The target was the bacterial flagellar protein FlgN.

Target sequence: MDLVIRRDIRKLLHDAQEVQKGLDMLEQDHDDWARERQQYDLVRLIKRVNRLESDVSMMQSDCMSMGLIYHEDGIWQVVFNDLKQVRTDLSDSYIHPGELKQLEVDWDRLNKTIGQIQKHLQNSESFLIIKGDIVSGRKLKKA

Starting minibinder sequence: DKIVDLINSLDIDDHIKKILIQLANRDKSPKARKAKEELVENYEKLEKGEITLDEFIEFVKEKAEEFPKSKIGMLFLILLDEFKD

A model of the two together, with the target as the first chain:
């Protein structure tokens, strides 16, 4: 696996941990009824999600420029859709307790998708995808 | 509204602008009103070069410390983070 992609994966996983920590802090603020602190920690969480999205975009770009395409054609669409859902959950200036549960669910989904991308890159079973078609194995050919 | 115009002029995430505007509008106490006026005045001085960025950051820090458990205090704390990077 290329050193650039390894670096991208490390950044992505680090920043995913930071998002999890930010979510835990926001959850603690709600448990403590710290209403003003909730808004401050929400801003910090938004910044961490923004950084995570930048990391995903950079990794996708680096994979594409190296011709390193995953076996599953839609994985980048899935991760960006998961990111969009998390950002939608963060779109208000305050998060009510019920909305916090929804954010946690959507974050867990995004985090799982990030883990799937990492696992596929580490297993070195990537195939080139030319114009969206999947070319698998050493013998599967179609024009 | 001058504080809304100030917030919208910042080079920051639009969602964070929305939170800052809500914080600014929800604290209507006389102390918060004065703090908002001082913010606008100091930001105008910064734009004109009459004070330095470090002087502006110190002003924001002092206001965040003055109001540690209020909506206006959280506004200043968020701004402090934005201007310090």
């Amino acid at each position: 696996m290329d050193l650039v992609i390894r670096r991208d994966i490390r950044k992505l996983l680090h920043d995913a941990q930071e998002v999890q920590k930010g979510l835990d802090m926001l959850e603690q603020d709600h448990d403590d009824w710290a209403r003003e602190r909730q808004q401050y920690d929400l801003v910090r969480l938004i910044k961490r999600v923004n950084r995570l999205e930048s990391d995903v975009s950079m990794m996708q770009s680096d994979c594409m420029s190296m011709g390193l395409i995953y076996h599953e054609d839609g994985i980048w669409q899935v991760v960006f859709n998961d990111l969009k859902q998390v950002r939608t959950d963060l779109s208000d200036s305050y998060i009510h307790p019920g909305e916090l549960k929804q954010l946690e669910v959507d974050w867990d989904r995004l985090n799982k998708t990030i883990g799937q991308i990492q696992k596929h890159l580490q297993n070195s079973e990537s195939f080139l995808i030319i114009k969206g078609d999947i070319v698998s194995g050493r013998k599967l050919k179609k024009a | 509204d001058k504080i809304v115009d100030l917030i919208n002029s910042l080079d920051i995430d639009d969602h964070i602008k929305k939170i800052l505007i809500q914080l600014a509008n929800r604290d209507k106490s006389p102390k918060a009103r004065k703090a908002k006026e001082e913010l606008v005045e100091n930001y105008e001085k910064l734009e004109k070069g009459e004070i330095t960025l470090d002087e502006f950051i110190e002003f924001v820090k002092e206001k965040a410390e003055e109001f540690p458990k209020s909506k206006i205090g959280m506004l200043f704390l968020i701004l402090l983070d934005e201007f310090k990077d």

Every structure and outcome here reflects a computed prediction of the interface, not a laboratory measurement.

The first design, K71L+D81W, was predicted to bind worse than the starting binder. The binder's Lys71 had formed a salt bridge with the target's Glu36, and its Asp81 had hydrogen-bonded to and rested against the target's Tyr40. Leucine cannot pair with a charge, and tryptophan is much bulkier than aspartate, so either substitution could have been responsible.

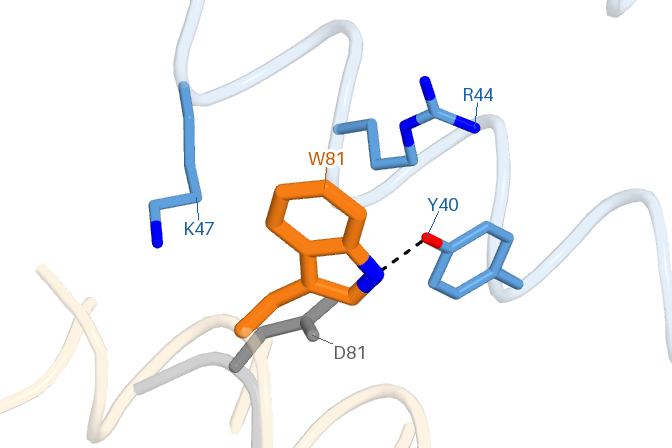
D81W beside target Tyr40, Arg44 and Lys47, with the old side chain in gray, the new one in orange and target residues in blue. In every panel, a dashed line is a polar contact in that particular model; the discussion ignores those that don't recur across predictions.

Once L77W+E82K was introduced into the starting binder, the modelled interaction weakened. Binder Leu77 had lain against target Tyr40, and binder Glu82 had paired with target Lys47. The variant could not be placed reliably, but charge repulsion at position 82 and crowding at position 77 were both plausible causes.

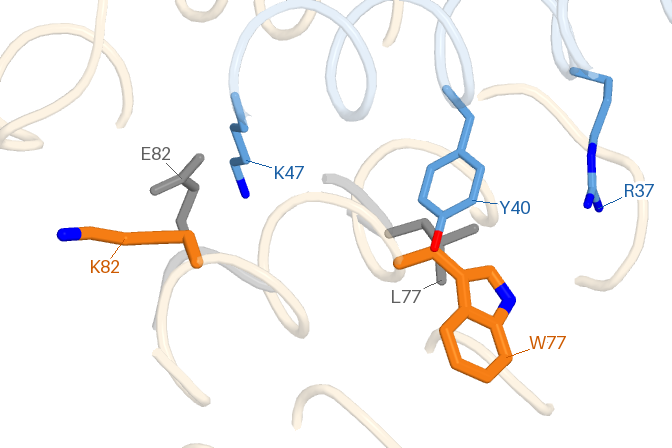
L77W+E82K with target Arg37, Tyr40 and Lys47.

The D13T+Q22T design looked like a step backward in the prediction. The binder's Asp13 and Gln22 had made hydrogen bonds to the target's Asn50 and Ser93, respectively. Threonine can also hydrogen-bond, but its short, branched side chain may not have reached the same partners.

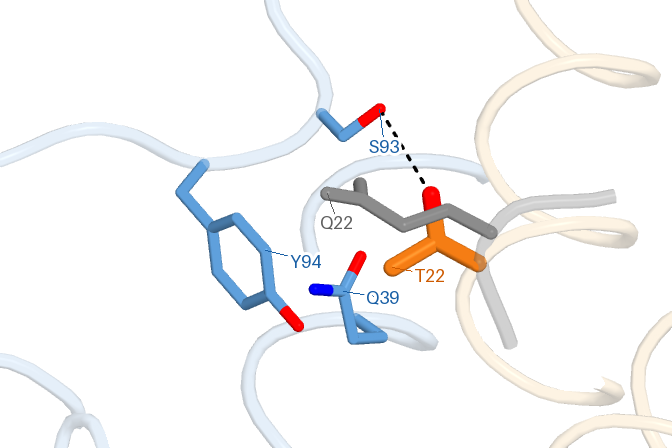
Q22T with target Gln39, Ser93 and Tyr94.

Carrying D13N+E82K, the binder formed a weaker predicted interaction than the starting design. Asparagine could in principle have kept the hydrogen bond to target Asn50, whereas lysine could not keep the salt bridge to target Lys47. Both substitutions removed a negative charge, and their effects could not be separated.

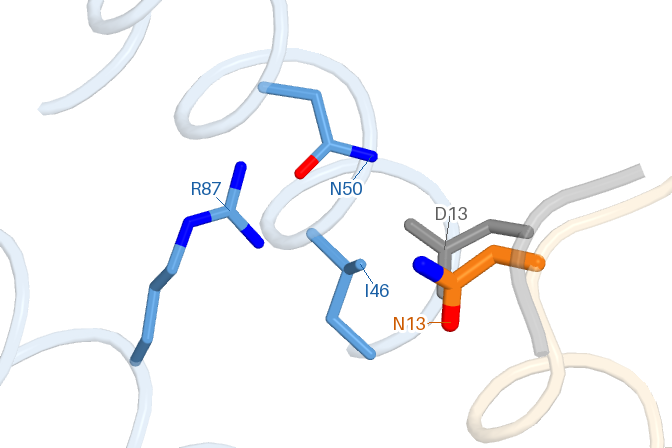
D13N with target Ile46, Asn50 and Arg87.

Predicted affinity following I16V+I78L turned out lower. Binder Ile16 had packed against target Val43 and Lys47, and binder Ile78 against target Tyr40 and Val43. Both replacements remained hydrophobic, which suggested that side-chain size or shape mattered at one or both positions.

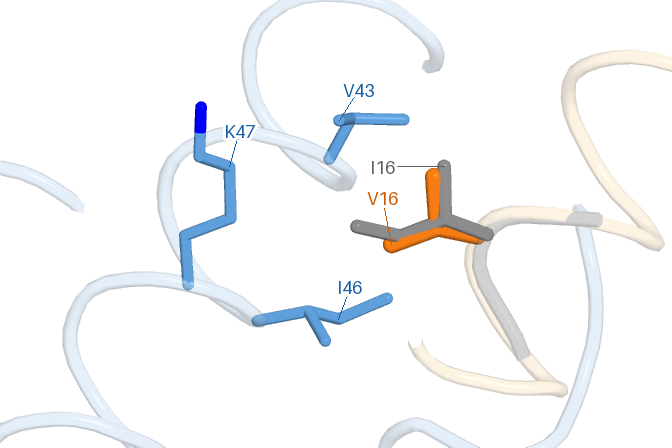
I16V with target Val43, Ile46 and Lys47.

Set against the best design so far, still the starting one, S70T was computed to be about equivalent. The binder's Ser70, in a loop, only grazed target Glu36, and threonine did the same. An extra methyl group apparently mattered little at this edge of the interface, and it was not kept.

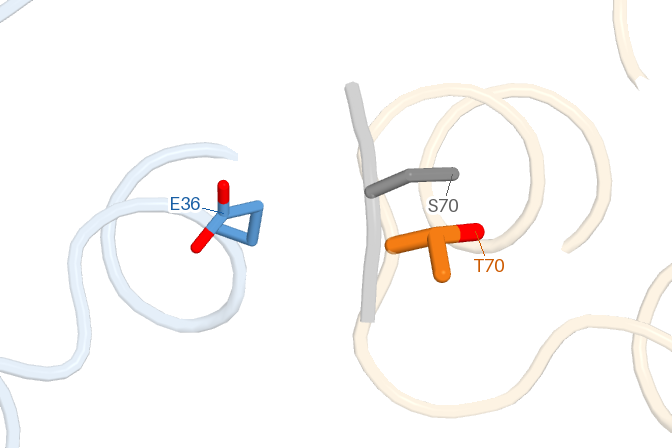
S70T with target Glu36.

Once I16D+Q22T was introduced, the predicted interaction weakened, and no dependable binding arrangement emerged. Aspartate put a charge where binder Ile16 had covered target Val43, and burying a charge against a nonpolar surface is usually costly. Threonine may also have lost the hydrogen bond from binder Gln22 to target Ser93.

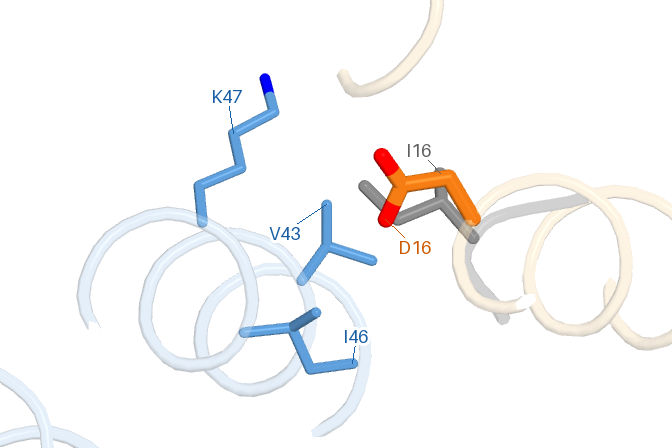
I16D, overlaid on the earlier design's pose, with target Val43, Ile46 and Lys47.

The L77A design looked like a setback when modelled. Binder Leu77 had leaned on the ring of target Tyr40, and with alanine the binder's placement became uncertain. Because this substitution came alone, it implicated position 77 directly: a methyl group was probably too small to supply the same packing.

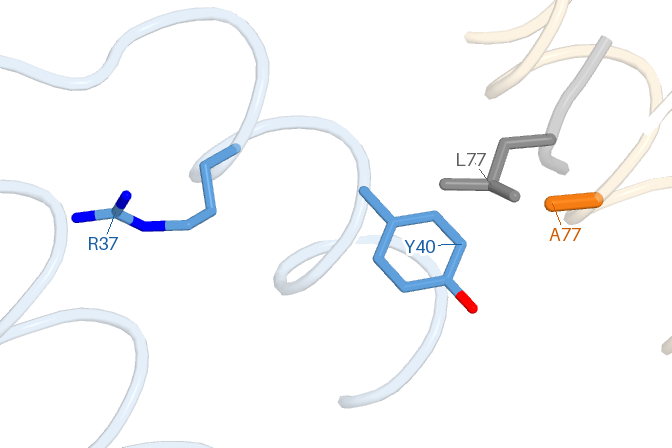
L77A with target Arg37 and Tyr40.

Carrying I19Q, the binder was expected to hold the target less well than the best design so far. Ile19, on the binder's second helix, had nestled against target Leu42, Val43 and Ser93. Glutamine brought a polar amide to this largely hydrophobic patch, where it would probably have shed water with little in return.

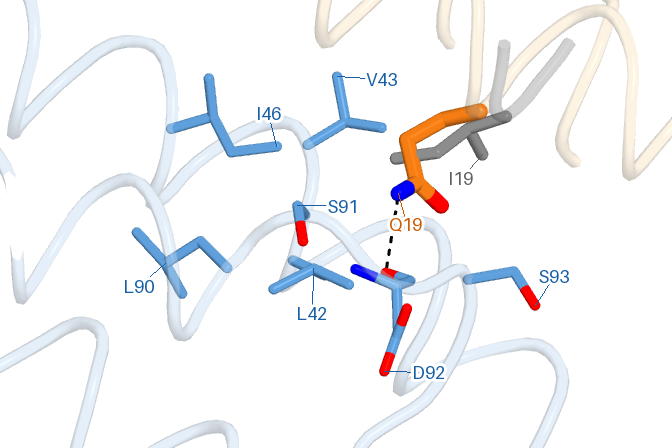
I19Q with target residues including Leu42, Val43, Ile46 and Ser93.

Computed affinity following I19S+I78G came out lower. The two binder isoleucines had met target Val43 from different helices, and serine and glycine offered almost none of their nonpolar surface. Glycine may also have destabilized the binder's fifth helix.

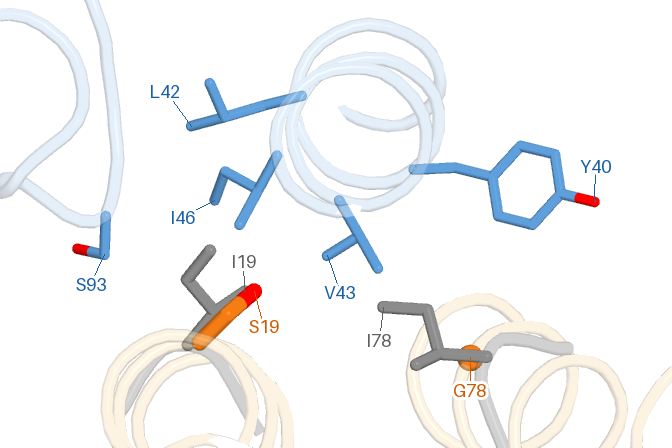
I19S+I78G, overlaid on the earlier design's pose, with target Tyr40, Leu42, Val43, Ile46 and Ser93.

Compared with the best design so far, L77A+I78W was predicted to be worse. Both original binder residues had touched target Tyr40, and L77A had already been unfavorable alone. Tryptophan did not make up for that loss, although its own effect remained unknown.

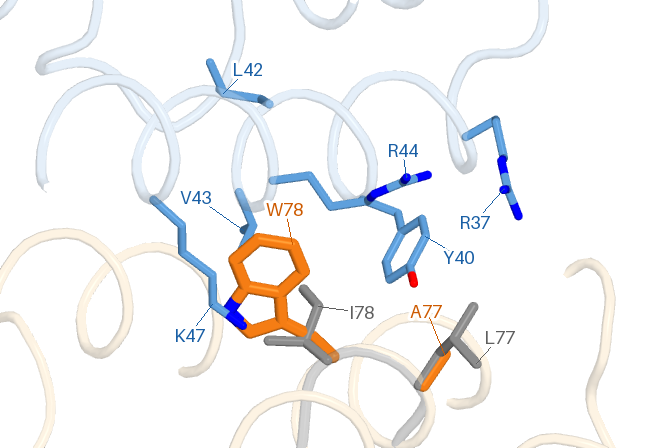
L77A+I78W, overlaid on the earlier design's pose, with target residues including Tyr40 and Val43.

Once H15W+L77H was introduced, the modelled interaction weakened. Binder His15 had fitted against target Ile46, Leu90, Ser91 and Asp92, hydrogen-bonding to the backbone of the last three. Tryptophan may have been too large for that niche, while histidine at binder position 77 offered target Tyr40 a more polar partner than leucine.

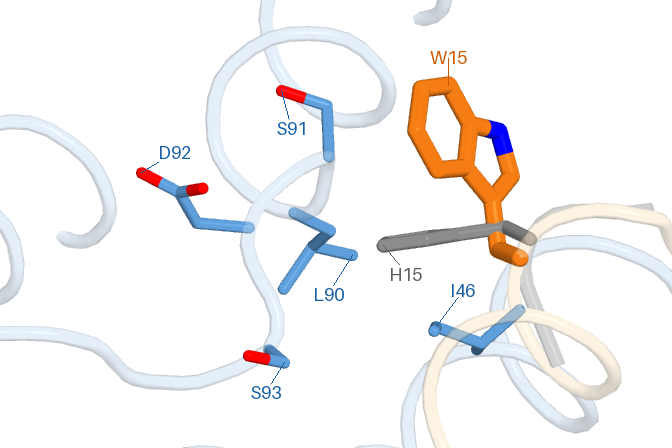
H15W with target Ile46 and Leu90 through Ser93.

The H15N+Q22D design looked like a large improvement in the prediction and became the best design so far. Binder Asn15 made fewer contacts than histidine had, keeping a hydrogen bond to the backbone of target Leu90 and packing against Ser91. Binder Asp22 rested on target Ser93 instead of hydrogen-bonding to it, and it added a salt bridge to target Arg35 and a hydrogen bond to target Gln39.

Elsewhere, the binder's Asp13, Ile19 and Leu23 gained packing against the target's Ile46, Gln39 and Glu36, respectively, while binder Asp81 lost its packing against target Tyr40. The new charge pair may have helped seat the second helix, but neither substitution was tried alone, so the credit belonged to the combination.

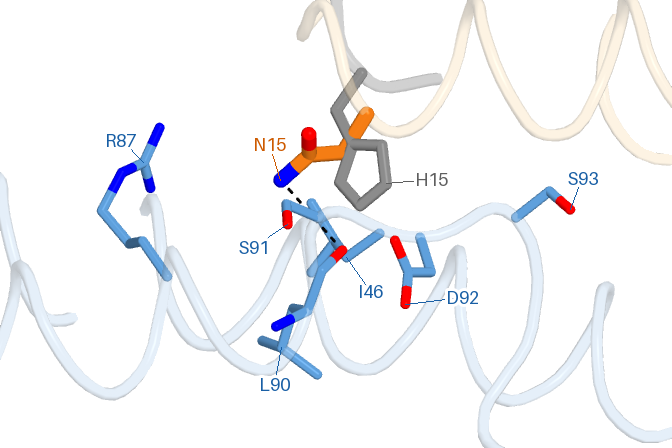
H15N with target Ile46, Arg87 and Leu90 through Ser93.

Carrying D13H+I16L on this new background, the binder formed a far weaker predicted interaction. Binder Asp13 had by now been touching target Ile46, hydrogen-bonding to Asn50 and forming a salt bridge with Arg87, and histidine removed the charge needed for that bridge. Leucine also changed the shape that binder Ile16 had presented to target Val43, Ile46 and Lys47. Either change could have explained the drop.

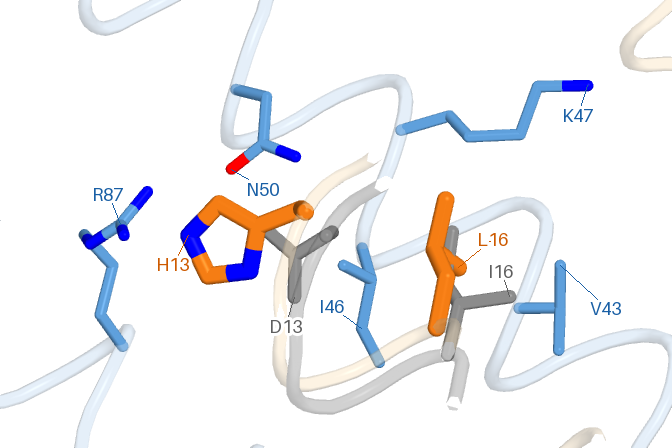
D13H+I16L with target Val43, Ile46, Lys47, Asn50 and Arg87.

Expected affinity following I19E+D81E turned out far lower, with no trustworthy placement of the binder. Its Ile19 had been packed against target Gln39, Leu42, Val43 and Ser93, and a charge probably suited that patch poorly, in line with the earlier polar replacements. Lengthening binder Asp81 could also have disturbed its hydrogen bond to target Tyr40.

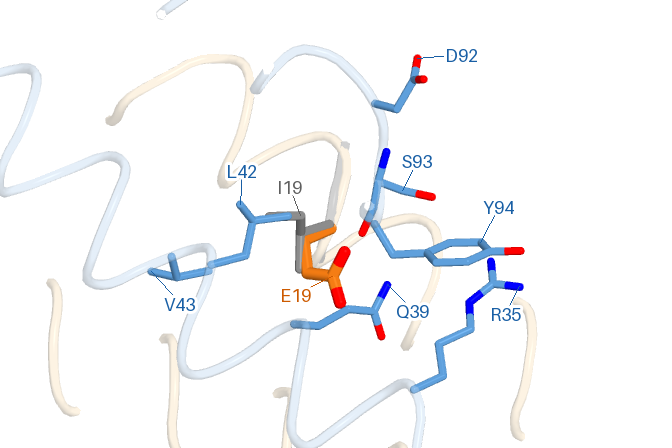
I19E, overlaid on the earlier design's pose, with target residues including Gln39, Leu42, Val43 and Ser93.

Set against the best design so far, K71S was predicted to be better and was carried forward. By this stage, binder Lys71 merely lay against target Glu36, without the original salt bridge, and serine kept that contact. Binder Glu82 lost its packing against target Lys47. These contacts did not explain the gain.

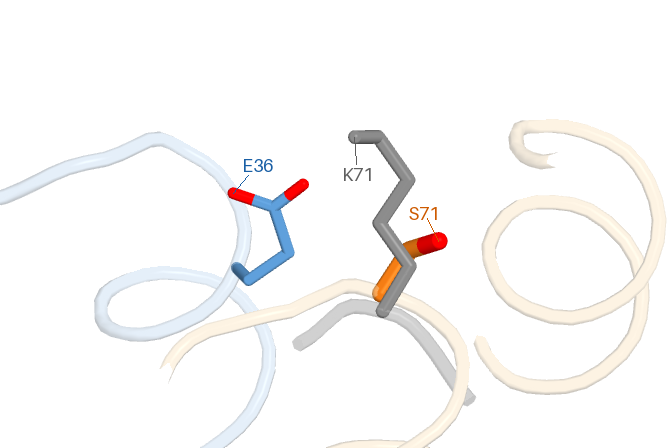
K71S with target Glu36.

Once A64I+D85E was added, the modelled interaction strengthened, and both substitutions were kept. Position 64, on the binder's fourth helix, had no consistent contact with the target as either alanine or isoleucine. At the binder's C-terminus, Asp85 had likewise lacked a steady partner, but Glu85 formed a salt bridge with target Lys47. The longer reach of glutamate was a plausible cause, although an indirect contribution from A64I could not be excluded.

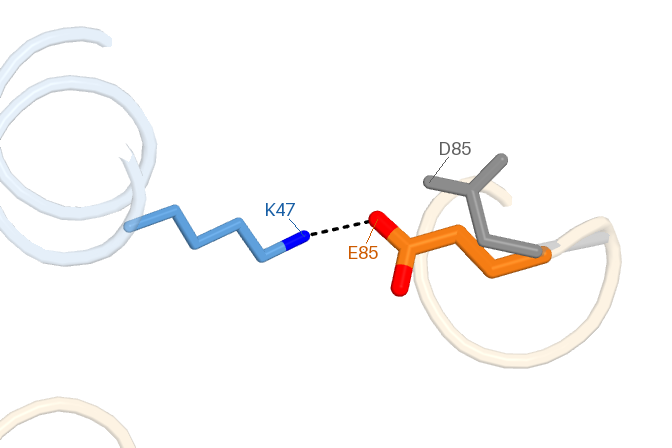
D85E with target Lys47.

The best design overall carried H15N+Q22D+A64I+K71S+D85E. It was predicted to bind far better than the starting design, with a confidently modelled interface.

Final sequence: DKIVDLINSLDIDDNIKKILIDLANRDKSPKARKAKEELVENYEKLEKGEITLDEFIEFVKEKIEEFPKSSIGMLFLILLDEFKE

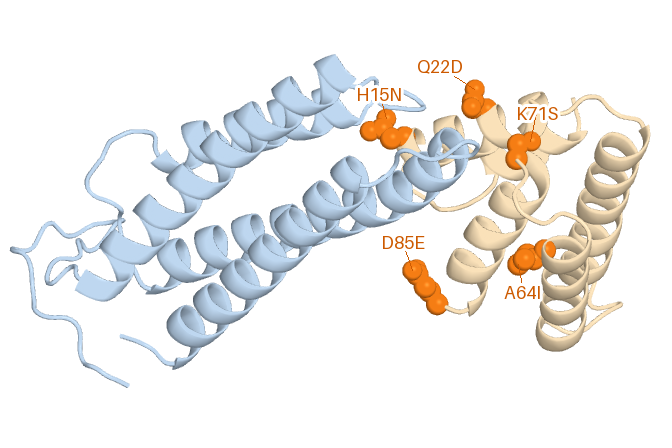
The whole final complex, with the target in pale blue, the binder in pale orange and the side chains that differ from the start as orange spheres.

Taken together, the predictions favored a hydrophobic center built from two binder helices. Binder Ile16 and Ile19 covered the target surface around Leu42, Val43 and Ile46, while binder Met74, Leu77 and Ile78 gathered around target Tyr40. Single substitutions gave the clearest support for a nonpolar side chain at position 19 and for leucine over alanine at position 77.

Around that center, the predictions favored acidic binder residues facing the target's positive charges: Asp13 at Arg87, Asp22 at Arg35, and Glu82 and Glu85 at Lys47. Binder Arg26 supplied the opposite pairing with target Glu36, and binder Asp81 hydrogen-bonded to target Tyr40. Compact polar residues suited the edges, with binder Ser71 preferred to lysine and binder Asn15, introduced together with Asp22, lying against target Ser91.

The predictions disfavored designs that made the center polar, shrank it or reshaped it, as well as those that put tryptophan in the interface or removed the negative charge at binder position 13 or 82. Most of those warnings came from paired substitutions, so they applied more firmly to the combinations than to any one residue.